# Design review: an antibody Fv against a Burkholderia CsgH-like protein

The starting design was an antibody Fv, made of a heavy-chain (HC) and a light-chain (LC) variable domain, that sat across the strands of a CsgH-like domain-containing protein from Burkholderia.

Target sequence: MVGIHDLNAYFDIAASAGGVNIVPHVQAAAPVDVSYSLRITKTGGAGSASLTRSGESRLAGGEDRPLATMRLSVDSGDICKATLVLHVNGEHAEYSVDCNPQRASN

Starting design: VH: QITLKESGPTLVKPTQTLTLTCTFSGFSLATSFFNVSWIRQPPGKALEWLALILFFDDETNNPSLKSRLTVTKDTSKNQVVLTMTNMDPVDTATYYCARRTSGSGFAYWGQGTLVTVSS VL: DIQMTQSPSSLSTSVGDRVTITCRASQGIFDDLAWYQQKPGKAPKLLIYEASNLQSGVASRFSGSGSGTDFTFTISSLQPEDVATYFCQQDYIDISTFGQGTKLEIK

Structure prediction before any mutation:
């Protein structure tokens, strides 16, 4: 039975005109059904915003699956956090990333 | 088949607290991720989004109503509950619960319940 | 908040006519816009999601287009059962906002 530790997840974060594209990916070595929740929060001088999406996906074994494509306008001073929660067979895990590609890396 | 149904009082006096319940069929709040919102519509007016709740009890409320709204869930009864304090006649509206589909829009709506706020 | 301005507020036209309704967002929302139909006493029905995608089970005479701030909803050939109020909705951020609606009638 595929458990949460048999999954690999990451974010593909890319700048686009006027914002950022945020695409969480999930991989599994064997077929499995996953549920997911994606939350993106942005905070900055103009205030705060949040977006959420959720869904279910059936993975084929060995498949790298993009779960969703989210787009968001960000300014260079904004703090952007993307959080993915996966749920498989009663277990869950959380993955987070900085989603503002315009910020200087530390 | 997924269905949603709102239930609660249809008449509320000013200053009272409104409690509305959304009951789900064909879908389990205990085992499936969800994004469920409360949305209201005053007679003859635009829809107004009130609040959402996610699987792990994360909630977001409309900032204009933030201090008045609480959304909770009871997974054992397959229900989501809206509590709205200090009701006023301007809050008279049809109240809906709705489930957002993956990636876009609200594809599943309850039938709505009209709540009238008057003395 | 992201304001949604919809026009016209009402429209009266004939069976078989092409109907066009527009919606403008106060800021860019990419293609995160939905269109709904609502008949009196009923909950809204989702017709179009992500600006241009037809929801399952919805007639092909309904369509949507646009991105950014300017969006268009079209009924290619009006049918008697299309008498309703139509709304746009930004689905870009969690604090969703809706257009004021367009009341469509047959003259």
């Amino acid at each position: 039975m595929v458990g949460i530790h048999d999954l690999n997840a990451y974010f593909d974060i890319a700048a686009s005109a006027g914002g950022v594209n945020i695409v969480p990916h999930v991989q599994a070595a064997a077929p499995v059904d996953v549920s997911y929740s994606l939350r993106i929060t942005k905070t900055g001088g103009a205030g705060s915003a949040s977006l959420t999406r959720s869904g279910e996906s059936r993975l084929a074994g060995g498949e790298d699956r993009p779960l969703a494509t989210m787009r968001l306008s960000v300014d260079s001073g904004d703090i952007c956090k993307a959080t993915l929660v996966l749920h498989v067979n009663g277990e869950h895990a959380e993955y987070s990333v900085d989603c503002n590609p315009q910020r200087a890396s530390n | 088949q997924i269905t949603l149904k709102e239930s609660g009082p249809t008449l509320v006096k000013p200053t009272q607290t409104l409690t509305l319940t959304c009951t789900f069929s064909g879908f389990s709040l205990a085992t499936s991720f969800f994004n469920v919102s409360w949305i209201r519509q005053p007679p003859g007016k635009a829809l107004e989004w009130l609040a959402l709740i996610l699987f792990f009890d994360d909630e977001t409320n409309n900032p204009s109503l933030k201090s008045r709204l609480t959304v909770t869930k009871d997974t054992s009864k397959n229900q989501v509950v809206l509590t709205m304090t200090n009701m006023d006649p301007v809050d008279t509206a049809t109240y809906y619960c709705a489930r957002r589909t993956s990636g876009s829009g609200f594809a599943y709506w309850g039938q709505g319940t009209l709540v009238t706020v008057s003395s | 908040d992201i304001q949604m301005t919809q026009s016209p507020s009402s429209l009266s036209t004939s069976v078989g006519d092409r109907v066009t309704i527009t919606c403008r967002a106060s800021q860019g929302i990419f293609d995160d816009l939905a269109w709904y139909q609502q008949k009196p006493g009923k909950a809204p029905k989702l017709l179009i999601y992500e600006a241009s995608n037809l929801q399952s089970g919805v007639a092909s005479r309904f369509s949507g287009s646009g991105s950014g701030t300017d969006f268009t909803f079209t009924i290619s050939s009006l049918q008697p059962e299309d008498v309703a109020t139509y709304f746009c909705q930004q689905d870009y951020i969690d604090i969703s906002t809706f257009g004021q609606g367009t009341k469509l009638e047959i003259k």

Numbering is sequential along each chain rather than by an antibody scheme. Binder residues carry HC or LC, and all others are the target's. Every structure and outcome here was computed, not measured, and may be mistaken.

HC Phe33 lay over Ser35, Tyr36, Ser37, Val85 and His87, with HC Phe56 beside it on Val85 and His92. LC Asp94 ran along the strand from Ser50 to Thr52, and HC Asn35 and HC Leu54 also met Thr52. LC Phe30 and LC Tyr92 both rested on Leu72, while LC Asp31 formed a salt bridge with Arg71.

## 1. HC Phe34→His + LC Tyr92→Ile

HC Phe34, in CDR-H1, only grazed Ser54. LC Tyr92, in CDR-L3, lay against Leu51 and Leu72 and hydrogen-bonded to the Ser73 backbone. With both substitutions installed, the candidate was predicted to be a far inferior binder, and the starting design remained the parent.

No reliable bound structure emerged. Isoleucine lacks tyrosine's reach and hydroxyl, which may explain the loss, although the HC substitution could have contributed.

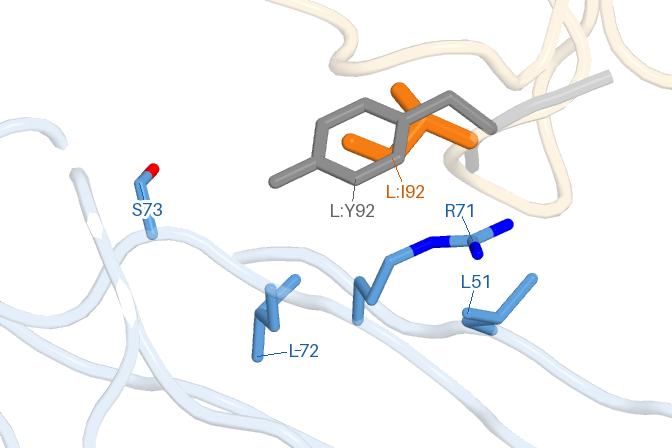
LC Tyr92→Ile, with the old side chain in gray, the new one in orange, and target Leu51, Arg71, Leu72 and Ser73 in blue. Each close-up shows one of several predicted models, with close polar atoms joined by dashes; a bond that most other predictions lack is treated as absent in the text.

## 2. HC Gly103→Asn + LC Ile93→Leu

HC Gly103, in CDR-H3, had no lasting target contact, and LC Ile93, in CDR-L3, skimmed Ala49, Ser50 and Leu51. Carrying this pair, the binder was expected to bind the target more readily, and it became the parent.

LC Leu93 settled onto Ala49, while HC Asn103 brushed Arg53. Elsewhere, the HC Thr31 backbone gained a hydrogen bond to His87, and HC Thr60 lost one to Arg39. Leucine branches farther from the backbone than isoleucine and may have fitted Ala49 better, but neither substitution was tested alone.

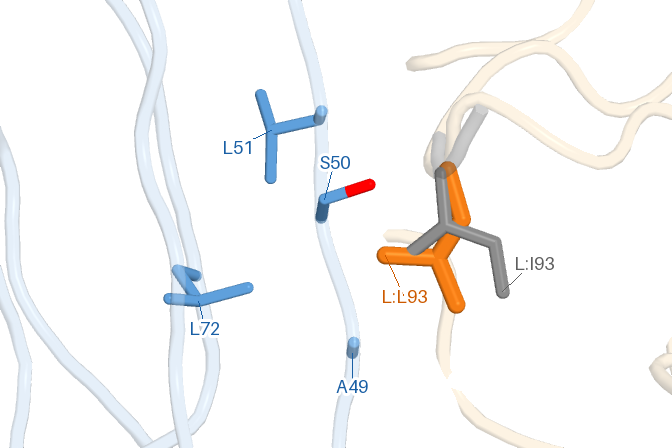
LC Ile93→Leu beside target Ala49, Ser50, Leu51 and Leu72.

## 3. LC Tyr92→Met + LC Asp94→Ser

Within CDR-L3, LC Tyr92 touched Leu72 and hydrogen-bonded to Ser73. LC Asp94 lay along Ser50, Leu51 and Thr52, bonding to the backbones and hydroxyls of Ser50 and Thr52. The variant was compared with the parent, and its predicted binding was judged far worse. It was dropped.

The binder could not be placed with confidence. Methionine has no hydroxyl and serine is shorter than aspartate and uncharged, so the loop plausibly lost polar anchoring at both positions.

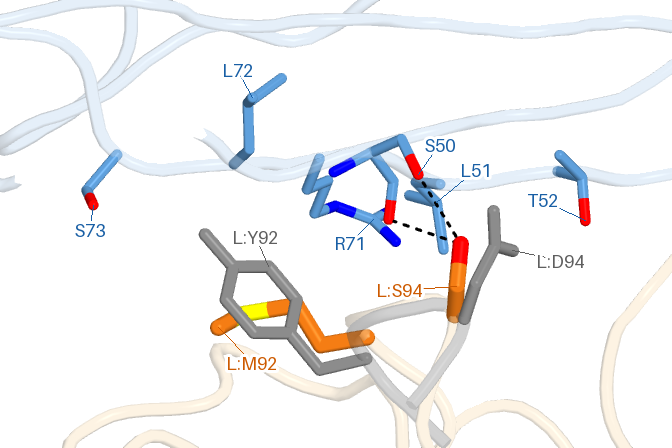
LC Tyr92→Met + LC Asp94→Ser with target Ser50 to Thr52 and Arg71 to Ser73.

## 4. LC Asp94→Leu

LC Asp94, hydrogen-bonded to Ser50 and Thr52, was here replaced alone by a nonpolar residue of similar shape. In the model, the substitution likely disfavored complex formation, and the parent was kept.

LC Leu94 still covered Ser50, Leu51 and Thr52 but made none of the hydrogen bonds. New contacts elsewhere, including a salt bridge from LC Asp32 to Arg53, did not compensate. This hydroxyl-bearing strand appeared to need a polar partner as well as a matching shape.

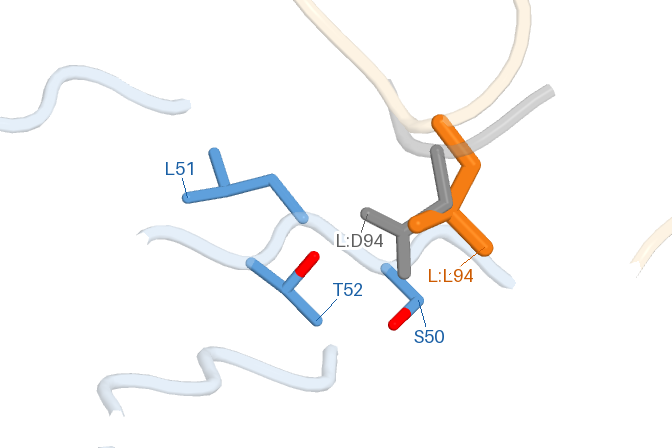
LC Asp94→Leu against target Ser50, Leu51 and Thr52.

## 5. HC Thr31→Tyr + LC Asp94→Tyr

HC Thr31, in CDR-H1, bonded to His87 through its backbone, and LC Asp94 held Ser50 and Thr52. Applied to the parent, the two tyrosines strongly disfavored predicted binding and were not retained.

The model gave no dependable complex. A large ring at LC 94 probably could not reproduce aspartate's close hydrogen bonds, though added bulk at HC 31 may also have mattered.

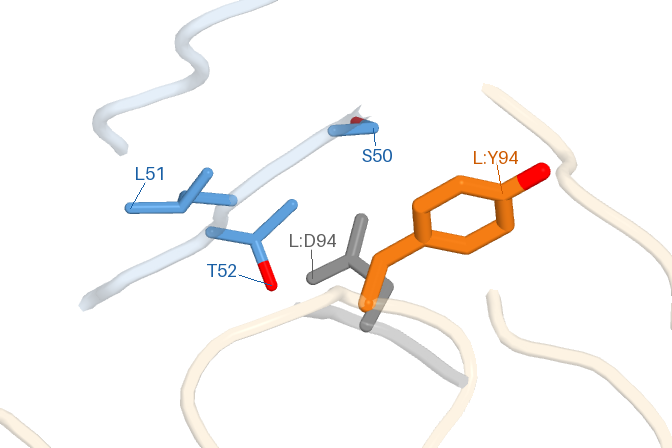
LC Asp94→Tyr with target Ser50, Leu51 and Thr52.

## 6. HC Ser102→Trp + LC Asp94→Leu

HC Ser102, in CDR-H3, shared a backbone hydrogen bond with Ser54, farther along the strand held by LC Asp94. With this pair installed, the candidate was computed to be a much poorer binder and was set aside.

Its position on the target was uncertain. Because LC Asp94→Leu alone had cost less, the tryptophan seemed to add damage, perhaps by crowding CDR-H3 away from the strand.

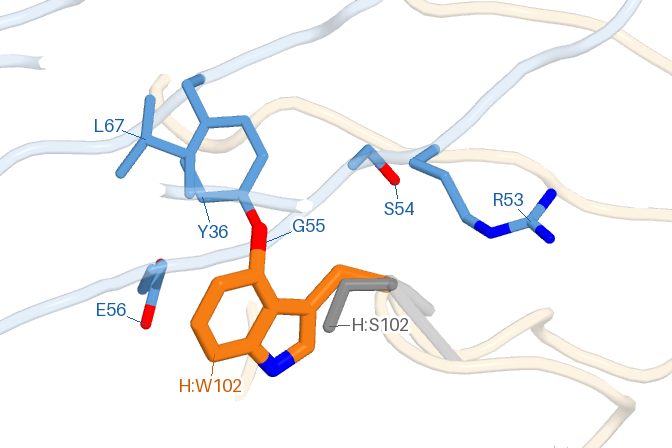
HC Ser102→Trp among target Tyr36, Arg53 to Glu56, and Leu67.

## 7. HC Ser32→Thr + HC Phe33→Pro

In CDR-H1, HC Ser32 hydrogen-bonded to Glu56. HC Phe33 covered Ser35 to Ser37, Val85 to His87, and His92, and its backbone bonded to Ser35. So altered, the binder was predicted to bind less readily, and the parent stood.

HC Pro33 kept contact with Ser35 to Ser37 and His87 but lost the rest, while HC Thr32 only grazed Ser35 and Glu56. Proline's shorter reach and the lost hydrogen bonds at both positions were plausible causes.

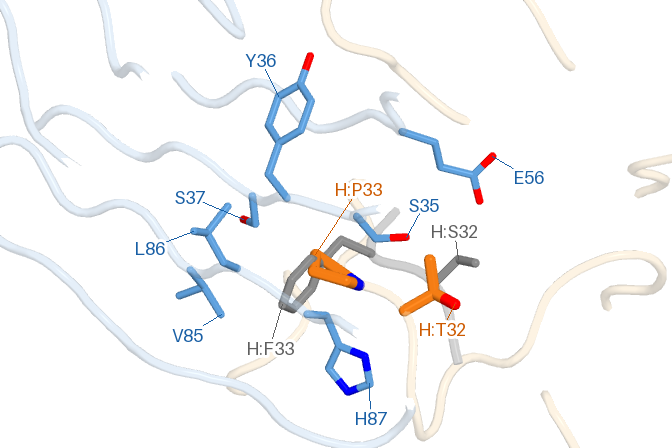
HC Ser32→Thr + HC Phe33→Pro with target Ser35 to Ser37, Glu56, and Val85 to His87.

## 8. LC Asp32→Met + LC Leu93→His

LC Asp32, in CDR-L1, made marginal contact with Arg53 and Arg71, and LC Leu93 rested on Ala49. Set against the parent, the variant's modelled binding was judged about equivalent. It was not carried forward.

LC His93 also rested on Ala49, and LC Met32 skimmed Leu51 and Arg53. Both positions seemed tolerant of different chemistry, unless opposing effects cancelled.

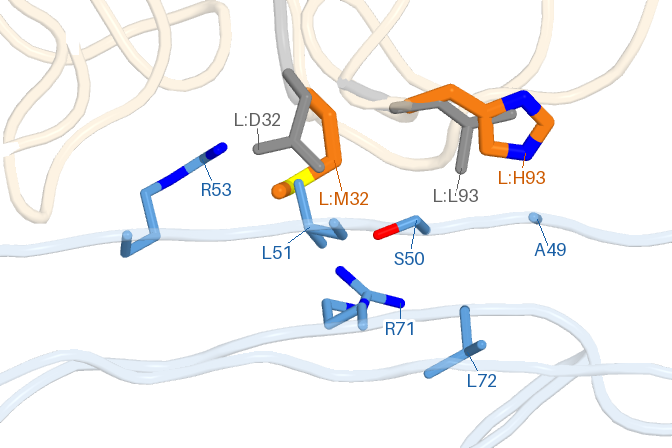
LC Asp32→Met + LC Leu93→His near target Ala49 to Leu51, Arg53, Arg71 and Leu72.

## 9. HC Asn35→Ile

HC Asn35, in CDR-H1, hydrogen-bonded to the Thr52 backbone. The substitution was predicted to leave complex formation essentially unaffected, so asparagine stayed.

HC Ile35 lay against Thr52, Arg53 and Ser54. The broader packing may have roughly repaid the lost hydrogen bond.

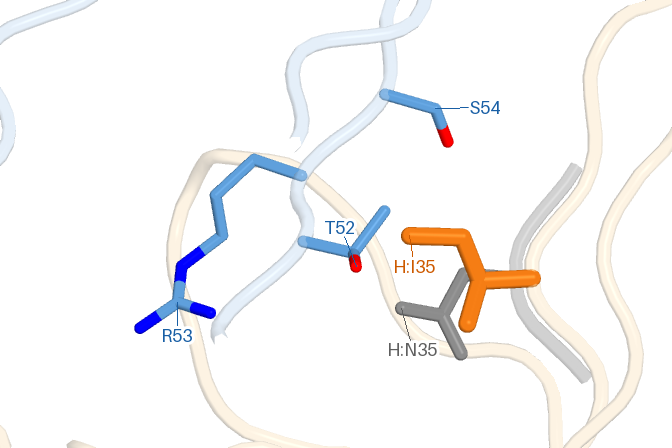
HC Asn35→Ile beside target Thr52, Arg53 and Ser54.

## 10. HC Asn35→Gln + LC Asn53→Thr

HC Asn35 again began with its bond to Thr52, whereas LC Asn53, in CDR-L2, made no consistent contact. Applied to the parent, the pair favored computed binding, and this candidate became the new parent.

HC Gln35 leaned on Thr52 and hydrogen-bonded to Ser54, while LC Thr53 remained unengaged. Salt bridges appeared from LC Asp32 to Arg53 and from LC Asp94 to Arg39, although some contacts with Ser73 and His87 were lost. Glutamine's longer reach offered a reasonable explanation, but an indirect effect of LC Thr53 could not be excluded.

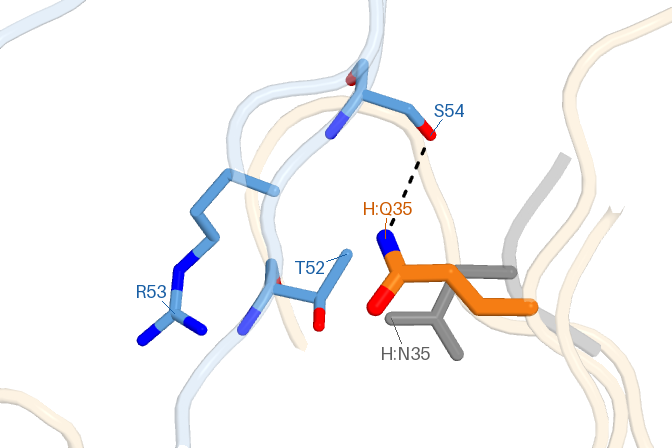
HC Asn35→Gln with target Thr52, Arg53 and Ser54.

## 11. HC Leu54→Asp

HC Leu54, in CDR-H2, lay against Arg39 and Thr52. With HC Leu54→Asp installed, the candidate was predicted to be a superior binder and took over as parent.

HC Asp54 kept only the Thr52 contact. HC Phe56 reached Ser37, HC Arg99 formed a salt bridge with Glu56, and HC Arg100 settled against Arg53, while losses included the bond from HC Gln35 to Ser54. An acid may have suited the surroundings of positive Arg39 better than leucine did. It made no salt bridge there, however, so the benefit may have been indirect.

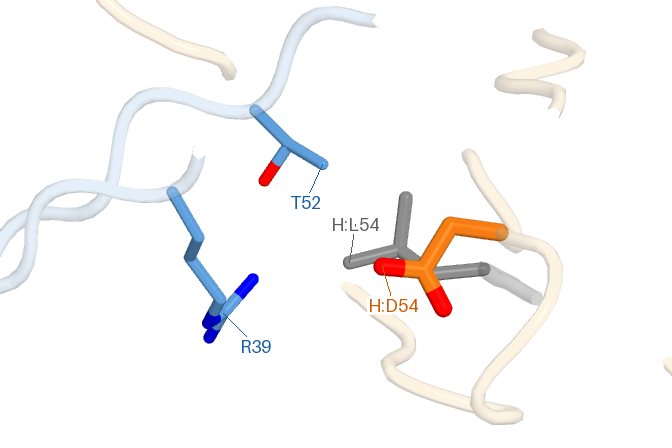
HC Leu54→Asp near target Arg39 and Thr52.

## 12. LC Leu93→Pro

LC Leu93 now contacted both Ala49 and Leu51. Carrying proline there, the binder was expected to bind far less readily, and leucine was kept.

LC Pro93 merely brushed Ser50 and Leu51, and neighboring LC Asp94 lost its hydrogen bonds to Ser50. Since histidine had been tolerated here, the likely problem was proline's constrained backbone, which may have pulled CDR-L3 out of alignment with the strand.

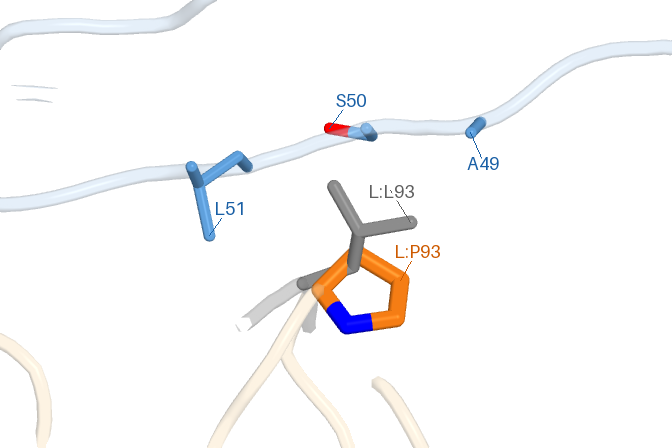
LC Leu93→Pro beside target Ala49, Ser50 and Leu51.

## 13. HC Phe33→Leu + HC Asp58→Val

HC Phe33 spanned Ser35 to Ser37 and Val85 to His87, and HC Asp58, in CDR-H2, formed a salt bridge with Arg39. When this variant was weighed against the parent, its predicted binding was judged worse. It was discarded.

HC Leu33 retained most of the patch and bonded to Ser35 through its backbone, but lost Leu86. HC Val58 touched Arg39 without pairing with its charge. Either the missing ring or the missing salt bridge could have been responsible.

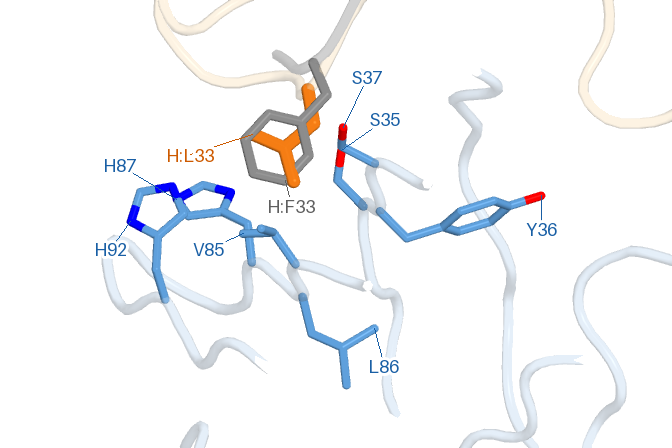
HC Phe33→Leu over target Ser35 to Ser37, Val85 to His87, and His92.

## 14. HC Arg100→Asp

HC Arg100, in CDR-H3, lay against Arg53, placing like charges close together. By prediction, the charge reversal strongly disfavored complex formation, and arginine stayed.

HC Asp100 hydrogen-bonded to Ser54 and did not pair with Arg53. The bridge from HC Arg99 to Glu56 disappeared, as did CDR-H2 contacts with Thr52 and Ser37, despite new salt bridges elsewhere. Arginine's long side chain probably supplied useful packing, with nearby LC Asp91 and LC Asp94 tempering the repulsion.

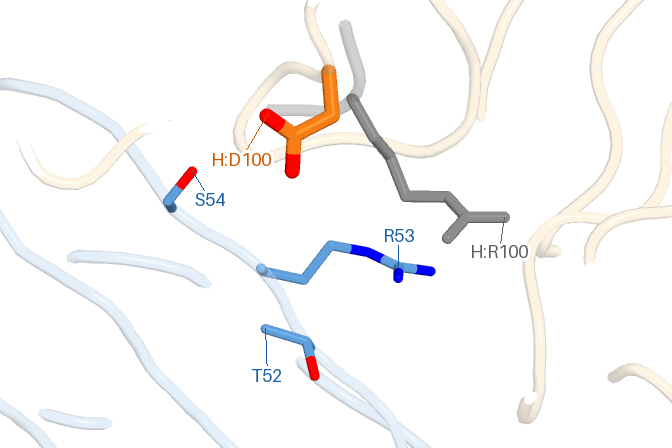
HC Arg100→Asp with target Thr52, Arg53 and Ser54.

## 15. HC Gln35→Pro

HC Gln35 rested on Thr52. Applied to the parent, HC Gln35→Pro disfavored modelled binding and was not adopted.

HC Pro35 still touched Thr52, but HC Phe33 and HC Phe34 gained contacts with Ser54 while CDR-H2 lost packing against Ser37, Arg39 and Thr52. This position had accepted both amides and isoleucine, so a change in backbone shape seemed a likelier cause than lost polarity.

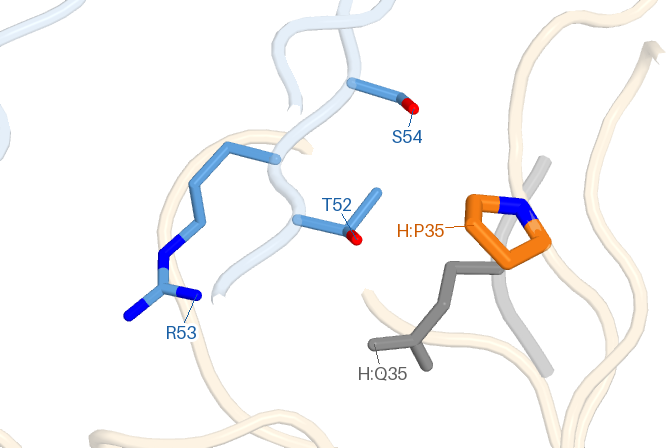
HC Gln35→Pro near target Thr52, Arg53 and Ser54.

## 16. HC Phe33→Leu + HC Arg99→Gly

HC Phe33 covered the patch around Tyr36 and Val85, and HC Arg99, in CDR-H3, paired with Glu56. With both substitutions installed, the candidate was predicted to be a far inferior binder, leaving the parent unchanged.

HC Leu33 kept Ser35 to Ser37 but exchanged Val85 to His87 for Ser54. HC Gly99 made no stable contact, HC Arg100 lost its packing against Arg53, and HC Ser102 lost a hydrogen bond to Tyr36. The drop exceeded that of candidate 13, which shared the leucine, suggesting that glycine both removed a useful salt bridge and loosened CDR-H3.

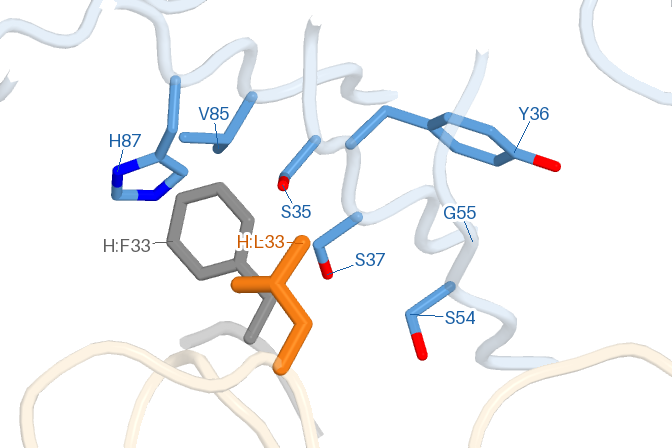
HC Phe33→Leu with target Ser35 to Ser37, Ser54, Gly55, Val85 and His87.

## 17. HC Thr101→Val + LC Phe30→Tyr

HC Thr101, in CDR-H3, grazed Arg53 and Ser54, and LC Phe30, in CDR-L1, lay on Gly18, Arg71 and Leu72. Bearing this pair, the binder was computed to bind less readily, and neither substitution was kept.

LC Tyr30 bonded to the Leu72 backbone but left Gly18, and HC Val101 skimmed Ser54 and Gly55. CDR-H3 gained hydrogen bonds, while LC Asp91 lost its bridge to Arg53. These mixed changes did not clearly explain the result.

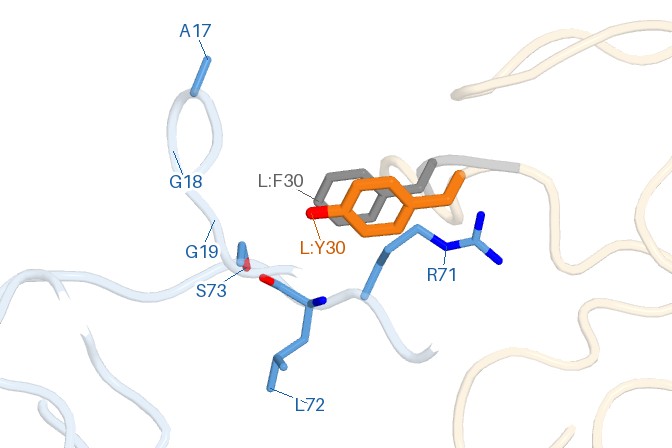
LC Phe30→Tyr beside target Ala17 to Gly19 and Arg71 to Ser73.

## The final design

Candidate 11 was the best overall, with predicted binding far better than the start's. It carried HC Asn35→Gln + HC Leu54→Asp + HC Gly103→Asn + LC Asn53→Thr + LC Ile93→Leu.

Final design: VH: QITLKESGPTLVKPTQTLTLTCTFSGFSLATSFFQVSWIRQPPGKALEWLALIDFFDDETNNPSLKSRLTVTKDTSKNQVVLTMTNMDPVDTATYYCARRTSNSGFAYWGQGTLVTVSS VL: DIQMTQSPSSLSTSVGDRVTITCRASQGIFDDLAWYQQKPGKAPKLLIYEASTLQSGVASRFSGSGSGTDFTFTISSLQPEDVATYFCQQDYLDISTFGQGTKLEIK

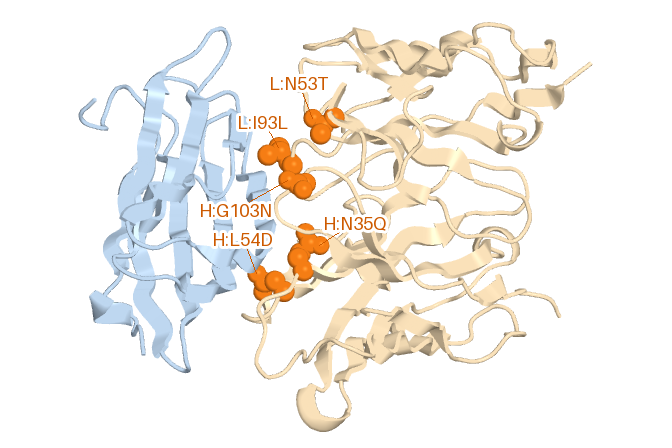
The final complex, with the target in pale blue, the binder in pale orange, and side chains that differ from the start as orange spheres.

## What the target wanted from a binder

The predictions favored a binder that held the Ala49 to Glu56 strand with both chains. The clearest preferences were aspartate at LC 94, hydrogen-bonding to Ser50 and Thr52, and arginine at HC 100, lying against Arg53 despite its charge. Aspartate also outperformed leucine at HC 54. Glutamine at HC 35 and leucine at LC 93 belonged to favored pairs, though both positions allowed some variety.

On the weaker evidence of paired substitutions, the predictions favored aromatic rings on either side of that strand: HC Phe33 over Ser35 to Ser37 and Val85 to His87, and LC Phe30 and LC Tyr92 around Leu72. They likewise supported matched charges, with HC Asp58 facing Arg39 and HC Arg99 facing Glu56.

They disfavored proline at HC 35 or LC 93, loss of the LC 94 carboxylate, charge reversal at HC 100 and, less certainly, a bulky side chain at HC 102.